An exposed β-strand poses a two-part chemical problem: its backbone needs hydrogen-bond partners, while the greasy and charged side chains around it need compatible neighbors. The target here, an NTPase from Chloroflexota, offers such a strand between two helices.

The target sequence is: MNIIVTGRVGVGKTTLCEKVVELARSRGYSCGGILTPKAPDEGIIIVDVQTGERKPLASINEIYQGPRTDRYFFNPEAIEFGNKAIDGAVSSDILLVDEVGHLELRGEGFAKALEIVRAGKVKNSILVIRRKLLPAFLARLGSEVTTVETTINNRDRLPQKIGKLLRLSEIN

The starting minibinder, 63 residues long, is: HIDWVKHITQIINMNDFGDSIFILIKGKKDGIDYIKIQNENTKKSKLYEYDSKKEDFILVEEK

Backbone model:
């Protein structure tokens, strides 16, 4: 099952993904990939879902020599760290990639995750994509992609909904 | 060649969900490209199929 979680910036998509990981693990399913919570300094942190290991991913200040978007300068070592986490997650029950955006549309950052999903290399996937970019990513992904929109009114119910879409029954 | 960005954008914009969750499925069945969009609160759904002659997605089912 390939799922896109979409919604507006700041609606809580990363927190939703954390809750989905918790639900899946409580039912005996393995999770891997990356999450990108905000840092206290307006930067972005990357978390390896399998290990819990963290690195600074991006800054609003030009302190990294990696790729950049209009707002962020990216740490190339953190991008490599995230791509290793994504590769290691192909054997997991669920691959999570939070978030893909403008870098990935250019073939940079975590763009390999798009090919992994398109090629059907993983049992289940969750890609987090901003609402504005959703049509562009859907055009690049293969068939059989289910998109779910996150809103302030629904986000507390979404972990269970996603669990049902992924058919997460209790293992054991 | 299907202009997916154009058609996905149009279908999302035509379906005002307000605060409701939408579910959108892009797929292909029997060689026909389709887009299905569902209101999760009402469970109502629309199925659009690509018509290559019209170069457009045509509403073919509404439940």
């Amino acid at each position: 099952m390939n799922i896109i979680v979409t919604g507006r910036v700041g609606v809580g998509k990363t927190t939703l993904c954390e809750k989905v990981v918790e639900l899946a693990r409580s039912r005996g399913y393995s999770c891997g990939g990356i999450l990108t919570p905000k840092a206290p300094d307006e930067g972005i942190i990357i978390v390896d879902v399998q290990t819990g290991e963290r690195k600074p991913l991006a800054s609003i200040n030009e302190i990294y020599q990696g790729p950049r978007t209009d707002r962020y300068f990216f740490n190339p070592e953190a991008i490599e760290f995230g791509n290793k986490a994504i590769d290691g997650a192909v054997s997991s029950d669920i691959l999570l990639v939070d978030e893909v955006g403008h870098l990935e549309l250019r073939g940079e950052g975590f763009a390999k995750a798009l090919e992994i999903v398109r090629a059907g290399k993983v049992k289940n996937s969750i890609l987090v994509i901003r609402r504005k970019l959703l049509p562009a990513f859907l055009a690049r992904l293969g068939s059989e992609v289910t998109t779910v929109e996150t809103t302030i009114n629904n986000r507390d119910r979404l972990p269970q909904k996603i669990g049902k879409l992924l058919r997460l029954s209790e293992i054991n | 060649h299907i202009d997916w960005v154009k058609h996905i954008t149009q279908i999302i914009n035509m379906n005002d969900f307000g605060d409701s969750i939408f579910i959108l499925i892009k797929g292909k069945k029997d060689g026909i490209d389709y887009i299905k969009i569902q209101n999760e609160n009402t469970k109502k759904s629309k199925l659009y199929e690509y018509d290559s002659k019209k170069e457009d997605f045509i509403l073919v089912e509404e439940k």

Every structure and effect described here comes from computational prediction, not from measurement. Each variant is compared with the baseline, the best design so far. Residues numbered above 100 belong to the target, and all others named belong to the binder.

With glutamate in place of Ile23, would you call the variant a stronger or weaker binder?

Result: Far weaker, by prediction. Ile23, on the binder's first strand, only grazes Thr146, Thr147 and Lys161, yet with glutamate the binder cannot be placed reliably on the target. A charged residue less suited to β-structure may unsettle the strand that pairs with the target.

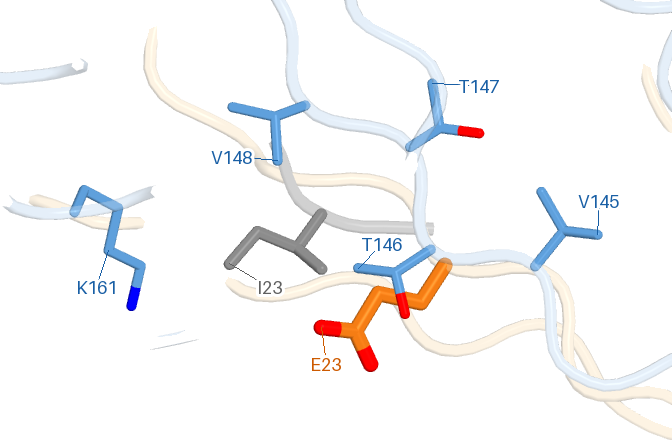
Glutamate (orange) in place of Ile23 (gray), laid onto the earlier pose, with target residues Val145 to Val148 and Lys161 in blue. Dashes in these pictures mark polar contacts in a single prediction; the text goes by what most predictions agree on, which may be fewer bonds.

Is asparagine in place of Tyr34 likely to strengthen binding?

Result: No, it is predicted to weaken it. Tyr34, on the second strand, brushes Glu144, whereas asparagine has no steady contact. The binder shifts, and Lys26 loses hydrogen bonds to the backbone of Gly142 and Glu144. The ring may therefore serve as a brace for the neighboring strand.

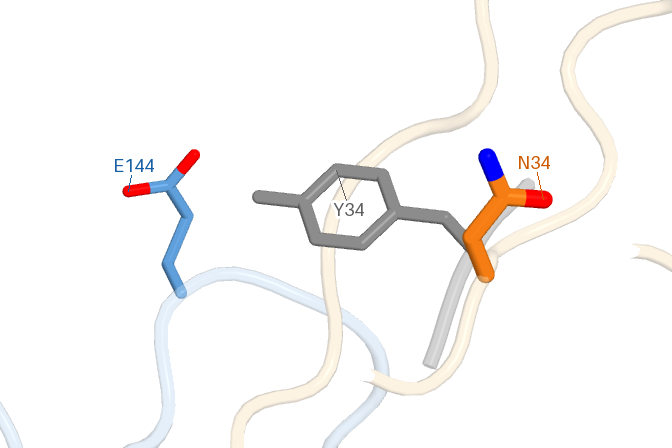
Asparagine in place of Tyr34, with target Glu144.

Would you expect leucine in place of Ile12 to loosen the binder's hold?

Result: No, the modelled hold tightens. In the binder's helix, Ile12 hardly reaches Arg131 and Leu134, but leucine packs against Leu134. The pose adjusts, bringing Ile8 onto Ala139 and Thr9 onto Pro135 while Trp4 and Val5 lose their packing there. Branching farther from the backbone may fit this hydrophobic patch better. Leu12 joins the baseline.

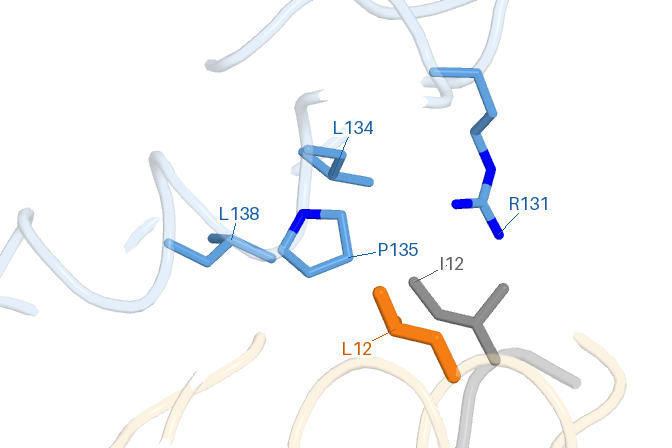
Leucine in place of Ile12, with target Arg131, Leu134, Pro135 and Leu138.

Does leucine in place of Ile21 improve recognition of the target?

Result: No, predicted recognition worsens. From this loop position just before the first strand, both side chains rest against Val148 and Lys161, so the contacts do not explain the difference.

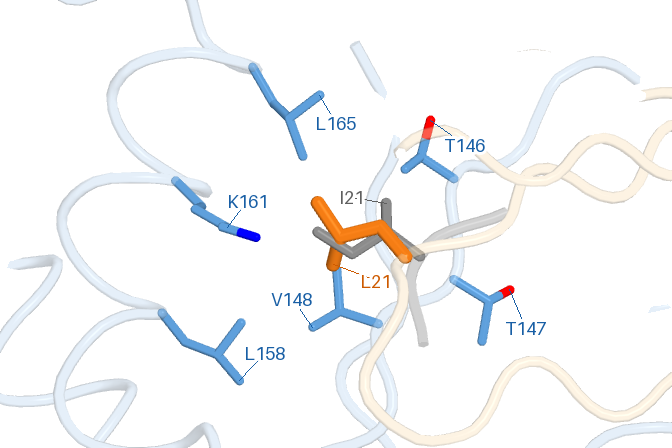
Leucine in place of Ile21, with target residues including Val148 and Lys161.

With tyrosine in place of Ser20, does binding go down?

Result: Yes, computed binding goes down. The loop serine only skims Thr147 and Glu149, while tyrosine lies against Leu158 and Lys161. However, Ile21 loses its packing on Val148 and Lys161, and Phe22 loses its backbone hydrogen bond with Thr147. The ring seems to win its contacts at its neighbors' expense.

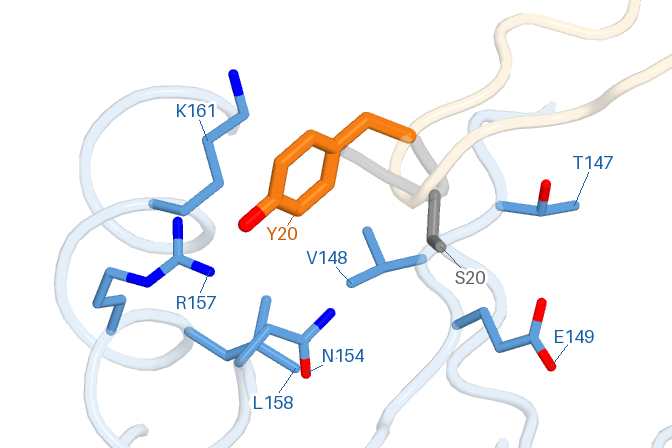
Tyrosine in place of Ser20, with target residues including Thr147, Glu149, Leu158 and Lys161.

Would histidine in place of Phe22 make a stronger or weaker binder?

Result: Weaker, in the prediction. Phe22, on the first strand, packs against Thr147 and pairs with its backbone. Histidine instead packs and hydrogen-bonds with Glu149, in a shifted pose that takes Leu12 off Leu134. The new polar contacts apparently do not make up for a less hydrophobic ring.

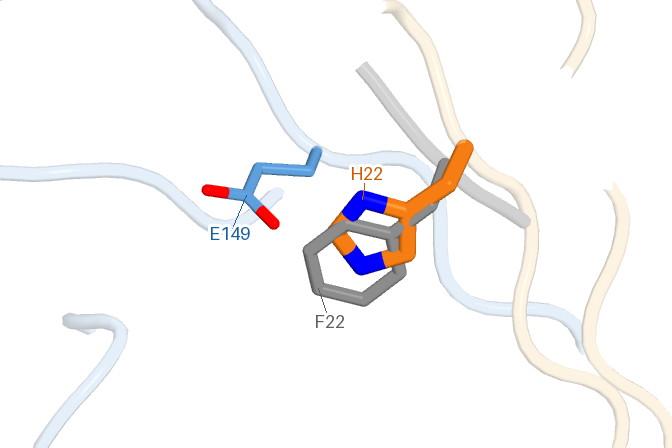
Histidine in place of Phe22 near target Glu149, with the old binder laid onto the new pose.

Is serine in place of Ile8 likely to strengthen binding?

Result: No, it is predicted to weaken it greatly. Ile8 reaches from the helix to Pro135, Leu138 and Ala139. Serine barely meets the first two, and the binder moves. A small hydroxyl side chain is probably poor cover for this nonpolar surface.

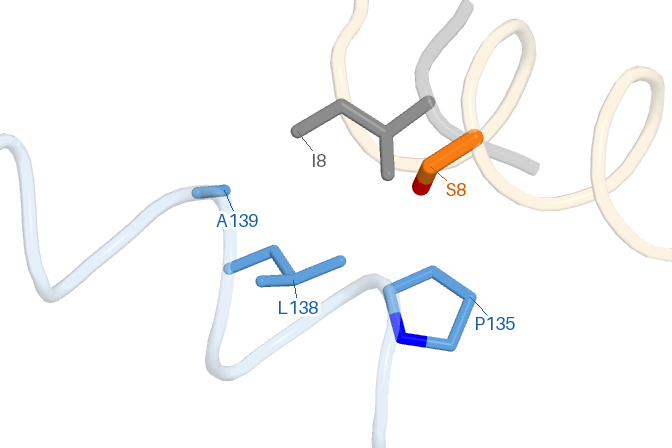
Serine in place of Ile8, with target Pro135, Leu138 and Ala139.

Would you expect lysine in place of Asn41 to loosen the hold?

Result: No, the predicted hold tightens. The loop asparagine hydrogen-bonds to Lys161, whereas lysine has no lasting target contact. Neighboring Glu40 now forms a salt bridge with Lys161, and Lys26 regains its bond to the Gly142 backbone. The benefit may be indirect, with Lys161 freed for a charged partner. Lys41 joins the baseline.

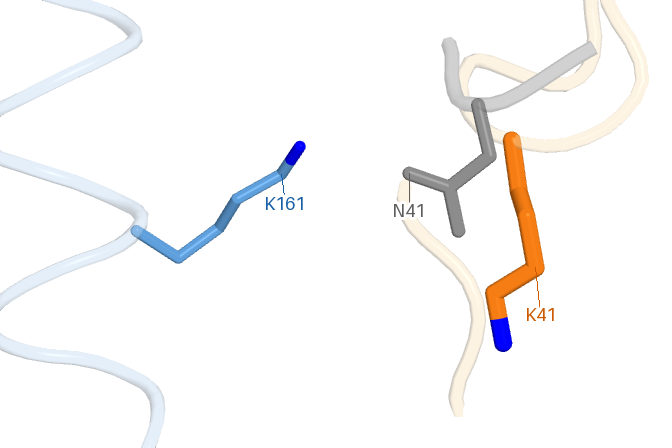
Lysine in place of Asn41, with target Lys161.

Does aspartate in place of Lys43 improve recognition?

Result: No, modelled recognition worsens sharply. Neither residue makes steady target contact from this third-strand position, yet Lys26 loses hydrogen bonds to the backbone of Leu141, Gly142 and Ser143. Aspartate is a poor strand former and may disturb the binder's sheet, though no direct contact accounts for the loss.

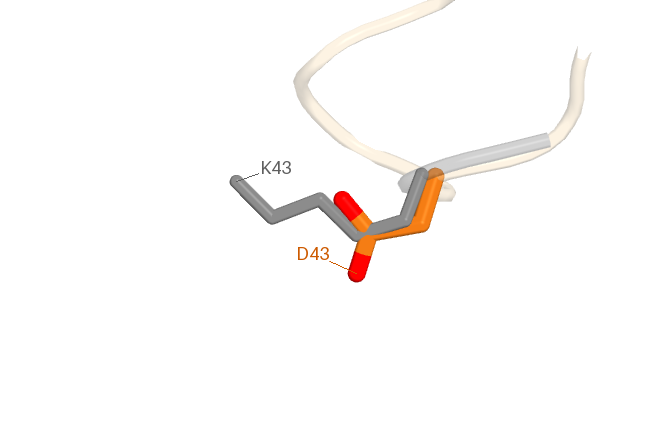
Aspartate in place of Lys43, with no target residue close enough to draw.

With tryptophan in place of Phe22, does binding drop?

Result: Yes, predicted binding drops. Tryptophan keeps the packing and backbone bond with Thr147 and also reaches Leu134 and Leu138. These contacts leave the decline unexplained, a reminder that touching more of the target need not mean fitting it better.

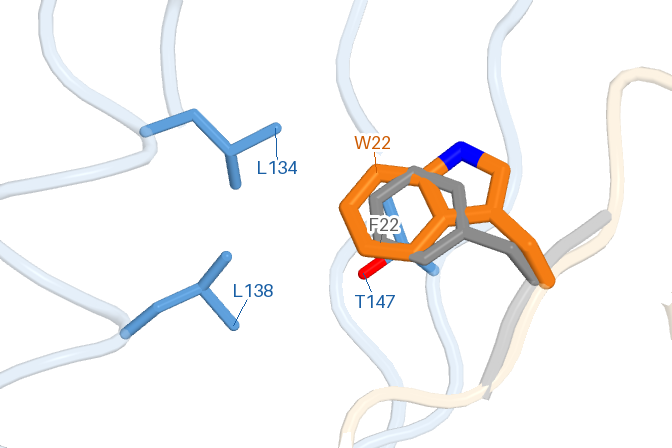
Tryptophan in place of Phe22, with target Leu134, Leu138 and Thr147.

With valine in place of Ile8, would you call the binder stronger or weaker?

Result: Much weaker, as modelled. Valine holds Pro135 and Leu138 but not Ala139, and as the pose shifts, Thr9 and Leu12 lose their packing on the target helix. Together with the serine variant, this suggests that the position needs reach as well as hydrophobicity.

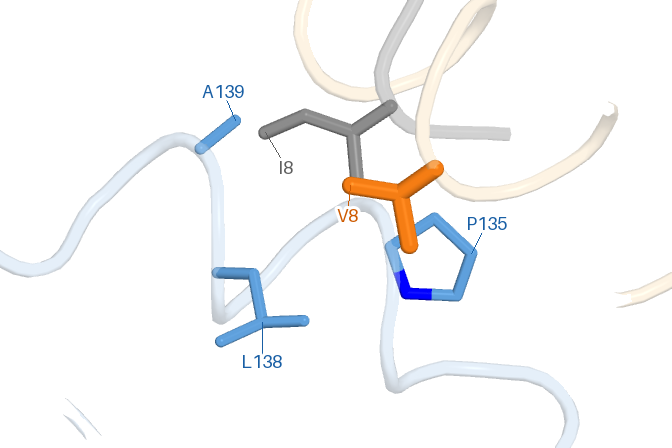
Valine in place of Ile8, with target Pro135, Leu138 and Ala139.

Is asparagine in place of Phe22 likely to strengthen binding?

Result: No, weaker binding is expected. Packing against Thr147 disappears, backbone pairing moves to Glu149, and Ile8 slips off Ala139. With histidine and tryptophan also falling short, the position appears to prefer a nonpolar ring of phenylalanine's size.

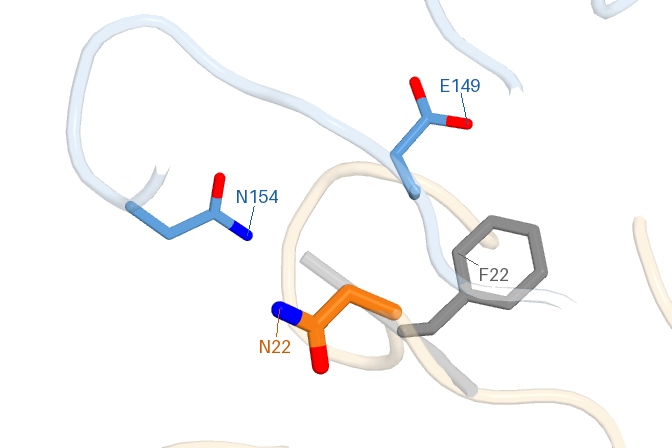
Asparagine in place of Phe22 near target Glu149 and Asn154, with the old binder laid onto the new pose.

Would you expect glycine in place of Ile21 to loosen the hold?

Result: No, the computed hold tightens. Isoleucine packs against Val148, Lys161 and Leu165, while glycine merely brushes Glu149, Thr151 and Asn154. The binder resettles, and Asp19 gains hydrogen bonds to Thr151. Losing the side chain and freeing the backbone may let the loop approach this polar region. Gly21 joins the baseline.

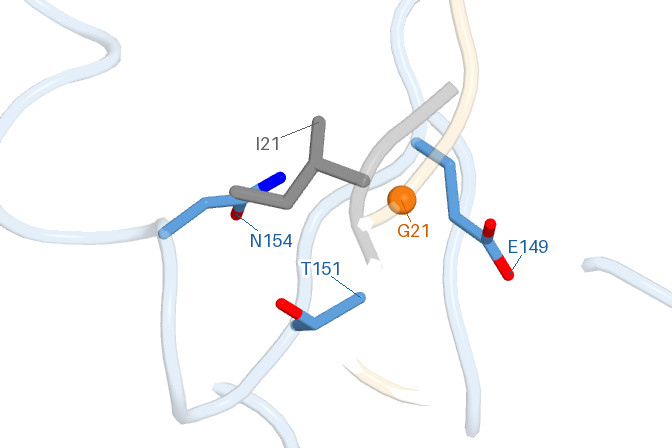
Glycine in place of Ile21 near target Glu149, Thr151 and Asn154, with the old binder laid onto the new pose.

Does isoleucine in place of Lys28 improve recognition?

Result: No, predicted recognition is about the same. Isoleucine adds packing against Ser143, but both first-strand residues bond to Glu144 through their backbone, which may be why the side chain matters little. The baseline keeps Lys28.

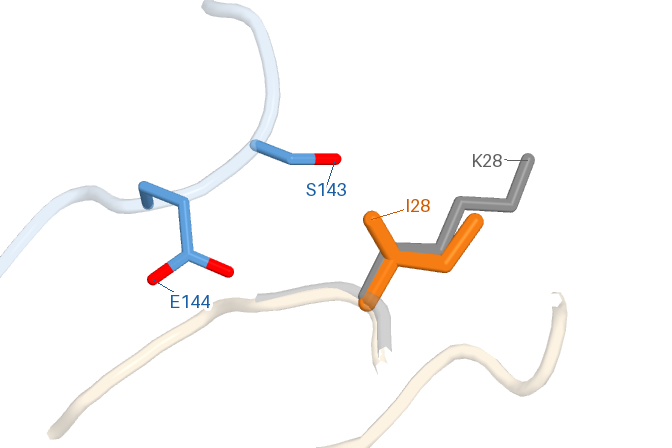
Isoleucine in place of Lys28, with target Ser143 and Glu144.

With alanine in place of Gly21, does binding go down?

Result: Yes, it is predicted to go down. The pose shifts, and the residue leaves Glu149, Thr151 and Asn154 for faint contacts around Val148 and Lys161. Asp19 loses its bonds to Thr151. Even a methyl group seems enough to disfavor the loop arrangement that glycine allows.

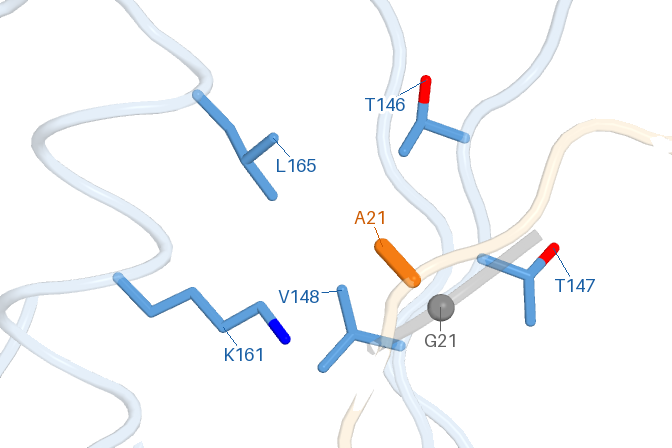
Alanine in place of Gly21 near target Val148, Lys161 and Leu165, with the old binder laid onto the new pose.

Would lysine in place of Gly27 make a stronger or weaker binder?

Result: Neither; the prediction is comparable to before. Both first-strand residues only graze Ser143 and Glu144. Lys28 gains backbone pairing with Ser143, perhaps offsetting the bonds that it and Lys26 lose with Glu144. Gly27 stays.

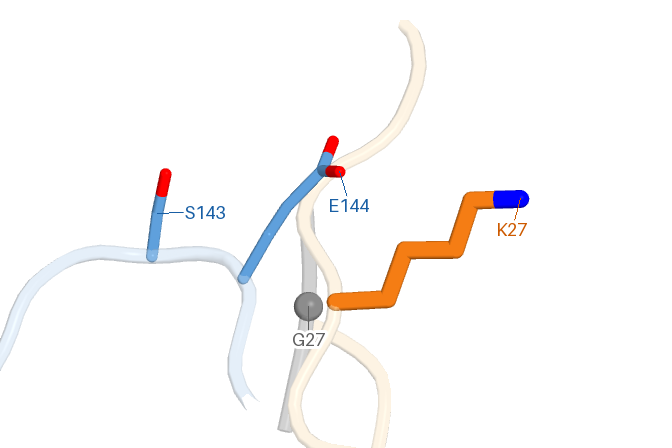
Lysine in place of Gly27, with target Ser143 and Glu144.

Is asparagine in place of Asp33 likely to strengthen binding?

Result: No, it is predicted to be roughly neutral. Asp33, on the second strand, scarcely reaches Ser143, and asparagine has no steady contact. The charge appears unimportant at this fringe of the interface, and the edit is not kept.

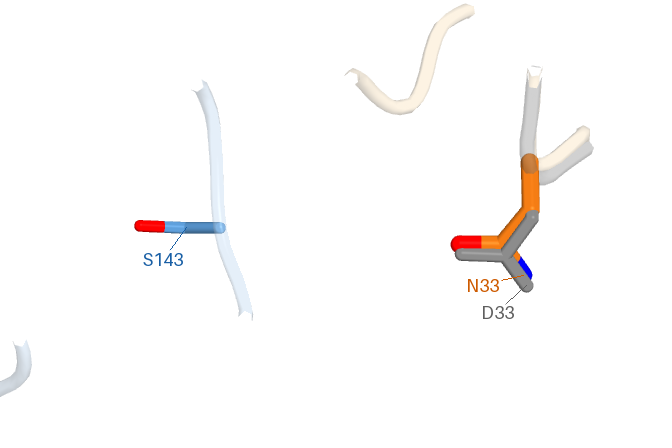
Asparagine in place of Asp33, with target Ser143.

Would you expect aspartate in place of Glu40 to loosen the hold?

Result: No, the modelled hold is essentially unchanged. In this baseline the loop glutamate forms a salt bridge with Arg157 and leans on Leu158. Aspartate bridges to Arg157 and Lys161 and hydrogen-bonds to Asn154. Either acid seems to suit this basic patch, and Glu40 remains.

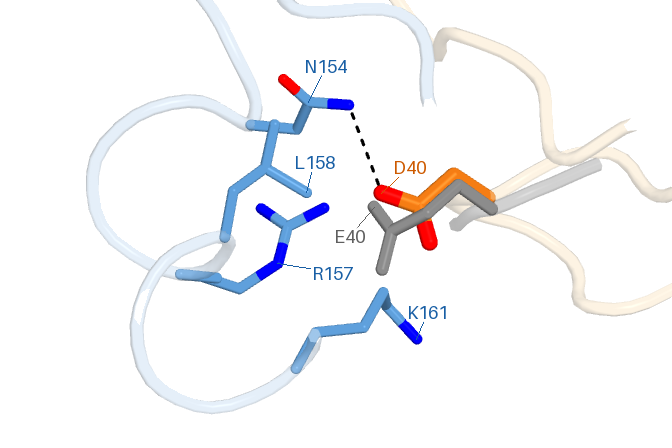
Aspartate in place of Glu40, with target Asn154, Arg157, Leu158 and Lys161.

Does alanine in place of Lys43 improve recognition?

Result: No, computed recognition stays about level. Lys43 now lies near the like charge of Lys161. Alanine removes that encounter, and Glu40 gains bonds to Asn154 and Lys161, without net benefit. The earlier loss here thus probably reflects adding aspartate more than removing lysine, although the baselines differ. Lys43 is retained.

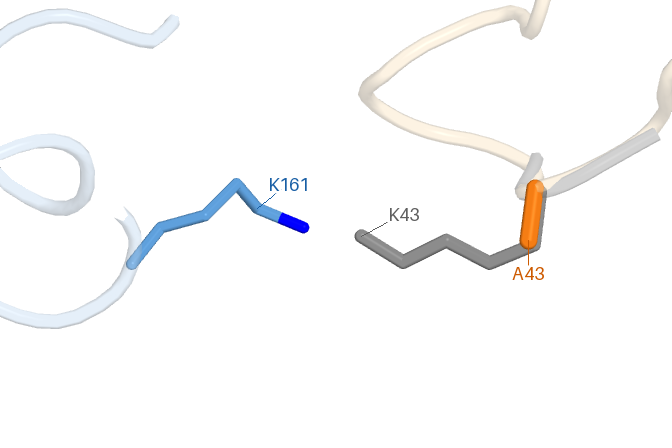
Alanine in place of Lys43, with target Lys161.

The best design overall carries leucine in place of Ile12, glycine in place of Ile21 and lysine in place of Asn41. It ranks far above the start, and its interface is predicted with confidence.

Its sequence is: HIDWVKHITQILNMNDFGDSGFILIKGKKDGIDYIKIQNEKTKKSKLYEYDSKKEDFILVEEK

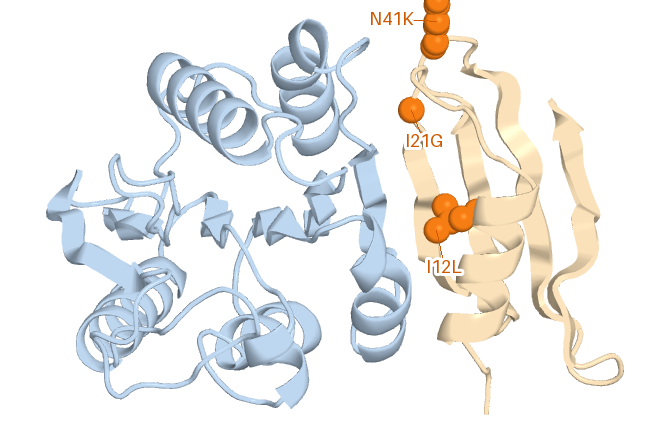
The final complex, with the target pale blue, the binder pale orange and the side chains that differ from the start as orange spheres.

The predictions favor a binder that extends the target's sheet. Phe22, Leu24 and Lys26 pair with the target backbone from Glu149 to Glu144, and Lys26 also bonds to the backbone of Leu138, Leu141 and Gly142. Along this strand, phenylalanine is preferred at position 22 over larger or more polar residues, and isoleucine at 23 is strongly preferred over glutamate.

Beside the sheet, the predictions favor nonpolar cover for Pro135, Leu138 and Ala139, supplied by Trp4, Val5 and Ile8, the last of which suffers badly when shortened. Leucine is preferred at 12, although its packing on Leu134 does not persist in the final pose. At the polar end, glycine at 21 appears to let Asp19 reach Thr151, and either acid at 40 complements Arg157.

Positions with little direct contact matter too: the predictions favor lysine over asparagine at 41, keeping tyrosine at 34, and avoiding aspartate at 43. They also argue against adding bulk at 20 or 22 merely to touch more of the target.